Side-chain requirements of a nanobody directed at dihydroneopterin aldolase

The site considered here, on bacterial dihydroneopterin aldolase, posed a problem of mixed chemistry. Aromatic and aliphatic side chains lay among acidic residues and beside a loop rich in proline and glycine. A binder had to cover the nonpolar surface without stripping water from polar groups and leaving them unpaired.

Target sequence: MADSVFIEGLVVETVVGVYDWEREVTQSLVIDLEMAWDNRVPGHSDDVADALDYATVSGRVETCLKALRPKLLERGAEVLAGILQQEFGVTWLRLTIRKPGAVPGAKAVGVHIERGAR

Starting nanobody: QLQLVESGGGLVQPGGSLRLSCEASGFISRSMVTAWYRQAPGKQRELVAFIFNELLIAYADSVKGRFTISRDNAKNTVYLQMNSLRPEDTAIYYCAKILIIGIGIEEYYWGKGTPVTVSS

All structures and outcomes were computed, and none was measured in an experiment. Residues are numbered sequentially along each chain, without an antibody numbering scheme. Each variant was compared with its parent, the best design up to that point, and substitutions always refer to the binder.

(1) G102I placed a branched side chain in CDR3, where the glycine's contacts were unknown because the starting design had no reliable pose. With G102I, the modelled complex seemed more loosely bound. The pose remained uncertain, so no contact explained the loss.

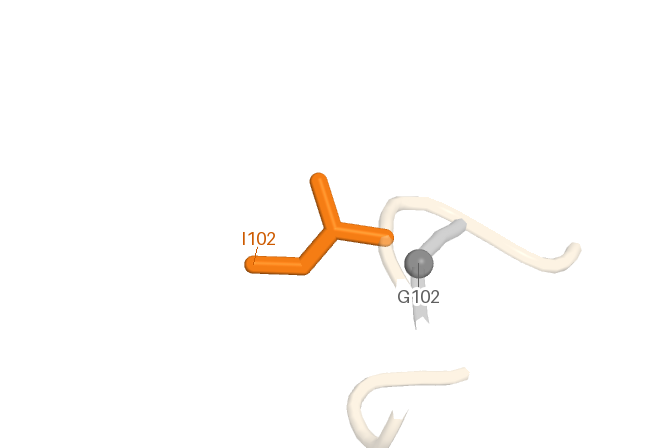
G102I is shown with no target residue near enough to draw; close-ups use gray for the old side chain, orange for the new and blue for the target. In every panel, a dashed line is a polar contact in that particular model; the description keeps to bonds found in a majority of the models.

(2) R30K exchanged one cation for another in CDR1, again with no contacts assignable to the original residue. Following R30K, the complex showed essentially unchanged predicted binding. The lysine preserved the charge, but the binder still could not be placed with confidence, and the parent was retained.

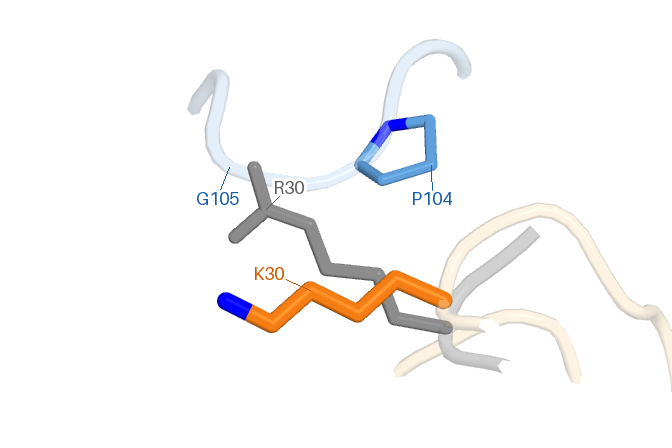
R30K is shown with target Pro104 and Gly105.

(3) R30V/G104M removed that charge and enlarged a CDR3 glycine, neither residue having a defined partner. The predicted outcome for engagement of the target was a loss. No dependable pose emerged, and the two effects could not be separated.

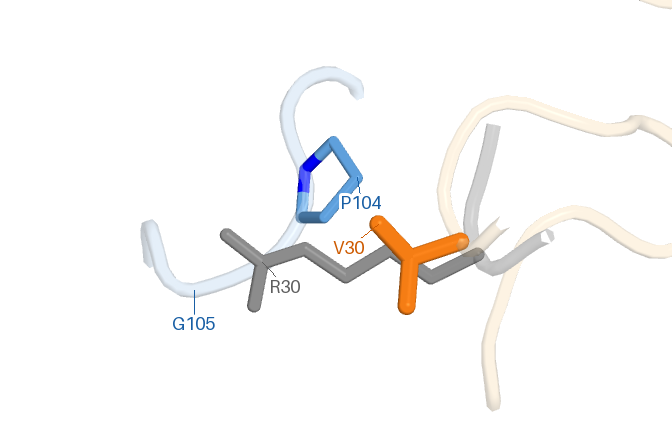
R30V is shown with target Pro104 and Gly105.

(4) I100T made a CDR3 residue of undetermined contacts smaller and more polar. Swapped into the parent, it impaired predicted binding. The geometry stayed unresolved, although the removal of nonpolar surface was a plausible cause.

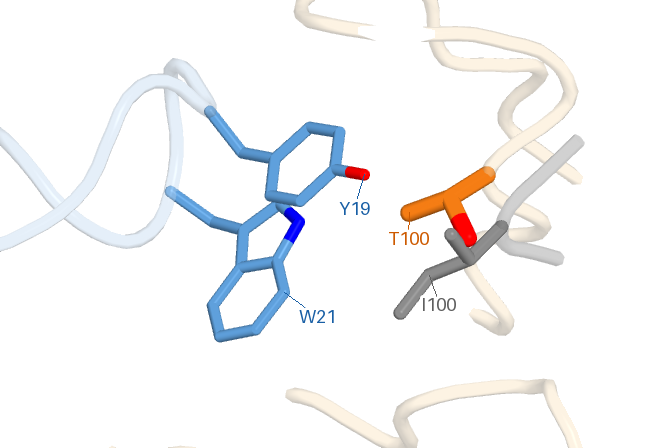
I100T is shown with target Tyr19 and Trp21.

(5) L56N replaced a CDR2 leucine, also without assignable contacts, with an amide of similar size. It raised predicted affinity greatly, and this variant became the parent. The binder now adopted a well-defined pose, with Asn56 hydrogen-bonding to target Gln27 and resting against target Gly101. The amide probably satisfied a polar partner that leucine could not.

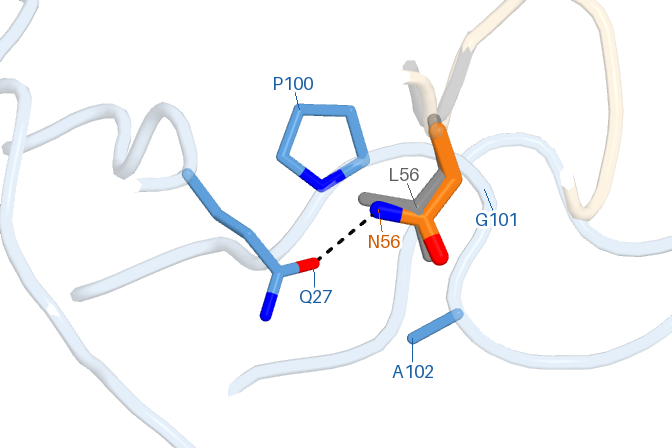
L56N is shown with target Gln27, Pro100, Gly101 and Ala102.

(6) F52Y added a hydroxyl to a CDR2 ring that lay against target Ala102 and Pro104. With F52Y, the modelled complex seemed about as tightly bound, and the substitution was not kept. Tyrosine retained only the proline contact, suggesting that a ring against that residue was sufficient here.

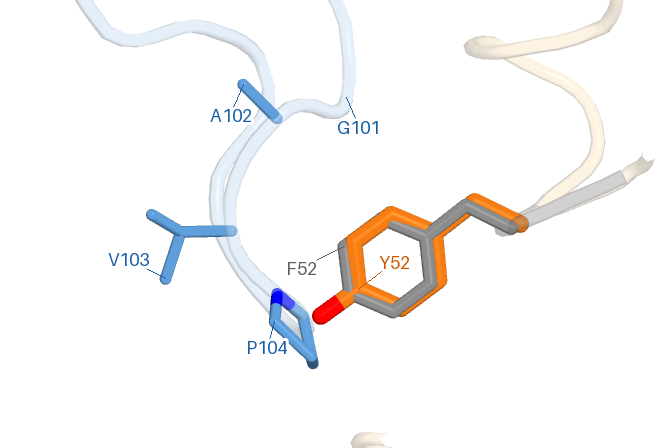
F52Y is shown with target Gly101 through Pro104.

(7) R30K/I100T altered the residues covering target Pro104 and Tyr19, respectively. Following these substitutions, the complex showed severely impaired predicted binding. The binder could no longer be placed reliably. Variants 2 and 4 pointed to I100T as the likelier cause, though both had a different parent.

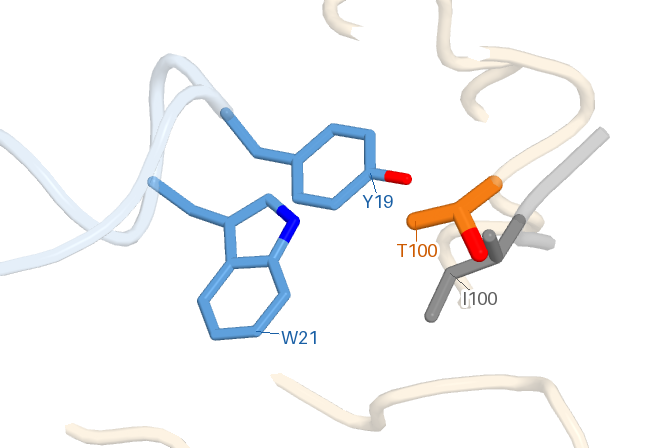
I100T is shown with target Tyr19 and Trp21.

(8) R30H/F50L changed the arginine beside target Pro104 and a CDR2 phenylalanine spanning target Trp21, Val25 and Gln27. The computed outcome for engagement was a large loss, and the pose became uncertain. Leucine may have covered this broad patch poorly, but the histidine could also have been responsible.

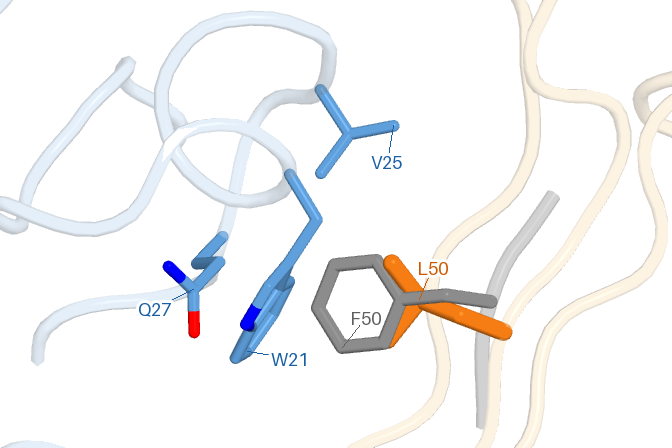
F50L is shown with target Trp21, Val25 and Gln27.

(9) L99D/G102R introduced opposite charges into CDR3, where the leucine had no persistent target contact and the glycine backbone hydrogen-bonded to target Tyr19. Placed in the parent, the pair impaired predicted binding. Neither new residue engaged the target steadily. Binder Glu106 lost both its hydrogen bond to the backbone of target Asp20 and its proximity to that residue's like charge, while binder Phe52 gained contact with target Val103. A rearrangement of CDR3, from either substitution, could account for the result.

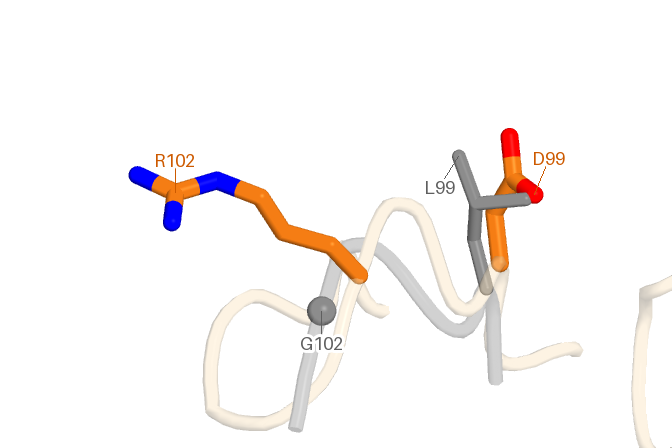
L99D/G102R is shown with no target residue near enough to draw.

(10) N53H/I105V replaced a CDR2 asparagine hydrogen-bonded to the backbone of target Gly101 and a CDR3 isoleucine that grazed target Tyr19. The pair lowered predicted affinity sharply. Histidine kept the bond and packed against target Gly101 and Pro104, and valine still brushed the tyrosine. However, binder Phe52 lost contact with target Ala102, as did binder Leu55 with target Pro100 and Lys107. The larger histidine may have displaced its neighbours, although its effect was not isolated.

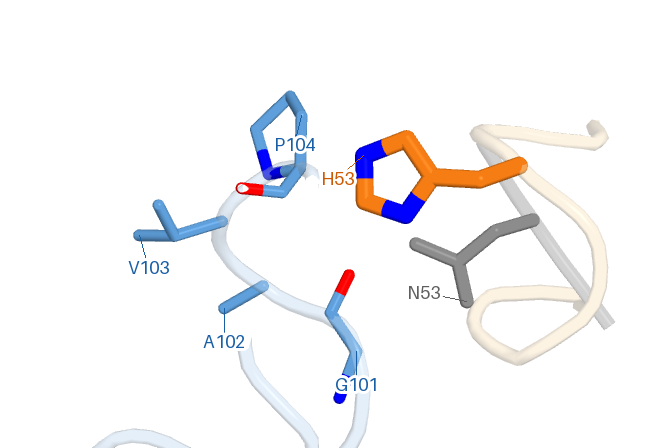
N53H is shown with target Gly101 through Pro104.

(11) A58L/I100V enlarged a CDR2 alanine touching target Val25 and shortened the isoleucine on target Tyr19. With both substitutions, the modelled complex seemed far more loosely bound. No trustworthy pose remained. Crowding at the first position and incomplete packing at the second were both possible explanations.

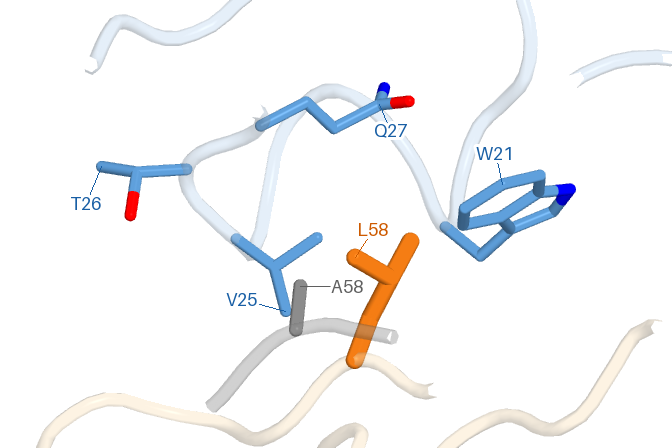
A58L is shown with target Trp21, Val25, Thr26 and Gln27.

(12) S31Y replaced a CDR1 serine that scarcely reached target Pro104. Following S31Y, the complex showed improved predicted binding, and the substitution was carried forward. Tyrosine now lay against the proline, probably benefiting from the favorable interaction of aromatic rings with proline C–H groups.

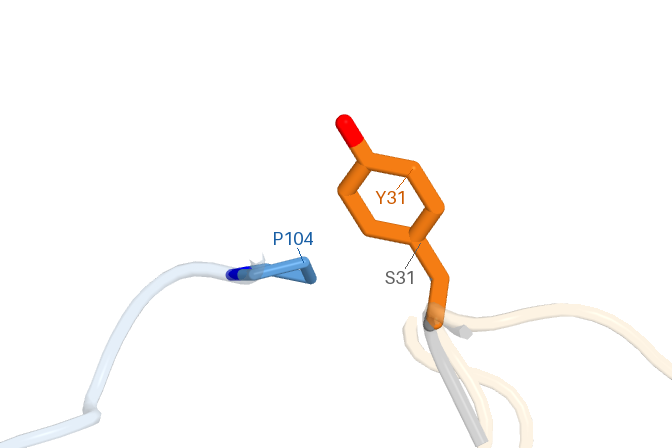
S31Y is shown with target Pro104.

(13) N56Y put a phenol in place of the amide that bonded to target Gln27 and touched target Gly101. The predicted outcome for engagement was a loss. Tyrosine packed against target Trp21, Gln27, Lys99, Gly101 and Ala102, and hydrogen-bonded to target Glu22, Gln27 and Lys99. Binder Ile100 also reached target Trp21, but binder Phe50 lost contact with target Gln27. The added contacts did not explain the result; the bulky ring perhaps disturbed a fit that the compact amide allowed.

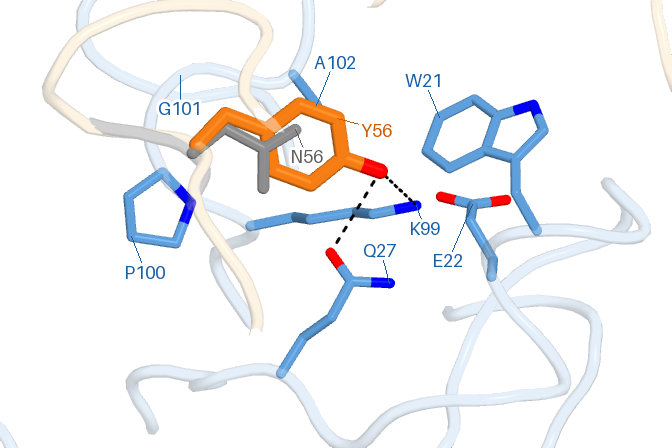
N56Y is shown with target Trp21, Glu22, Gln27 and Lys99 through Ala102.

(14) F52L removed the aromatic ring lying on target Ala102 and Pro104. Introduced into the parent, it weakened predicted binding. Leucine kept both contacts, and binder Leu55 gained one with target Gly101. Because tyrosine had been tolerated, a flat aromatic face probably suited this surface better than a branched aliphatic chain.

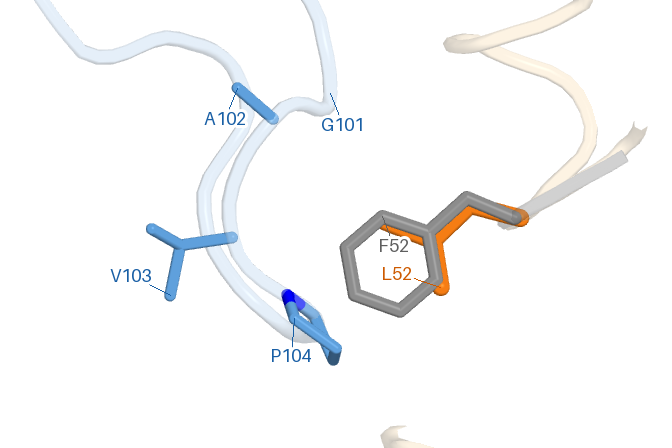
F52L is shown with target Gly101 through Pro104.

(15) I100S exchanged the isoleucine resting on target Tyr19 for a small polar residue. It lowered predicted affinity greatly and left the binder without a reliable pose. Together with the threonine and valine variants, this suggested that the position needed substantial hydrophobic bulk.

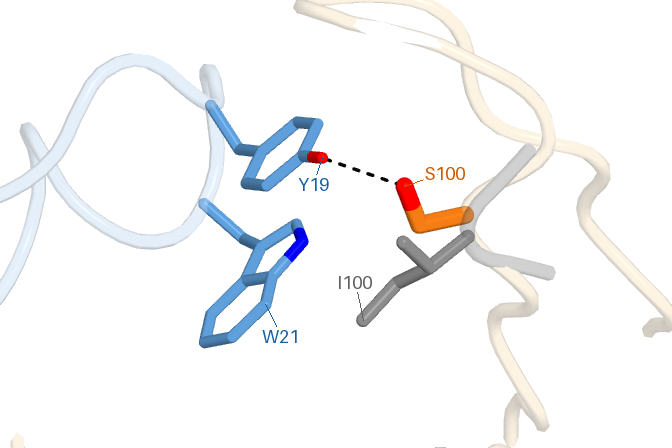
I100S is shown with target Tyr19 and Trp21.

(16) N53T/Y59N changed two CDR2 residues: the asparagine that touched target Gly101 and bonded to its backbone, and a tyrosine in marginal contact with target Val25. The predicted outcome for engagement was an improvement, and both were kept. Threonine preserved the glycine contacts and also met target Pro104, while binder Asn59 remained peripheral. Binder Arg30 gained a hydrogen bond to the backbone of target Pro104. The compact threonine may have seated this loop more closely, but neither substitution was tested alone.

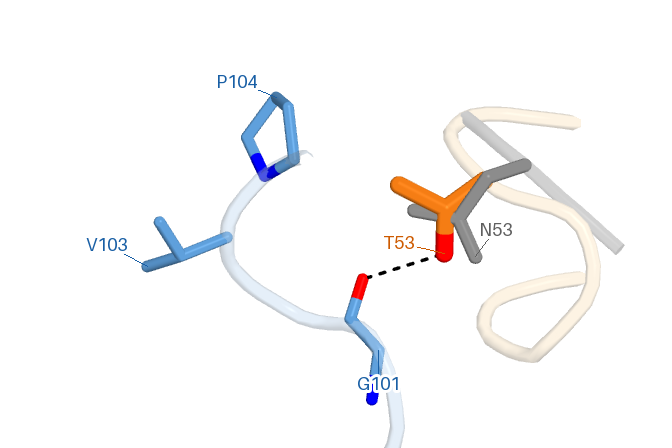
N53T is shown with target Gly101, Val103 and Pro104.

The best design was variant 16, which carried S31Y/N53T/L56N/Y59N. Its interface was modelled with confidence, and its predicted binding far exceeded that of the starting nanobody.

Final sequence: QLQLVESGGGLVQPGGSLRLSCEASGFISRYMVTAWYRQAPGKQRELVAFIFTELNIANADSVKGRFTISRDNAKNTVYLQMNSLRPEDTAIYYCAKILIIGIGIEEYYWGKGTPVTVSS

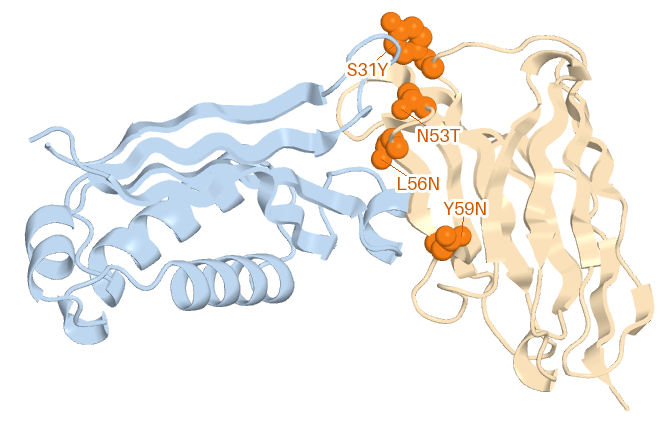
The final complex is shown with the target in pale blue, the binder in pale orange and side chains differing from the start as orange spheres.

Overall, the predictions favored compact polar residues flanked by hydrophobic packing. The clearest preferences were for binder Asn56, paired with target Gln27, and binder Ile100, against target Tyr19. Target Pro104 was best met by aromatic rings at binder positions 31 and 52, alongside Arg30 and a small hydrogen-bonding residue at 53 that engaged the backbone of target Gly101.

Binder Phe50 and framework Leu47 covered target Trp21 and Val25, with the small binder Ala58 beside the valine, while the backbone of binder Gly102 bonded to target Tyr19. The individual contributions of these contacts were less well established. The predictions disfavored leucine or tyrosine at binder position 56, smaller polar residues at 100, leucine at 52 and isoleucine at 102. More tentatively, the paired substitutions argued against added bulk at 53 or 58, loss of the ring at 50, and new charges at 99 and 102.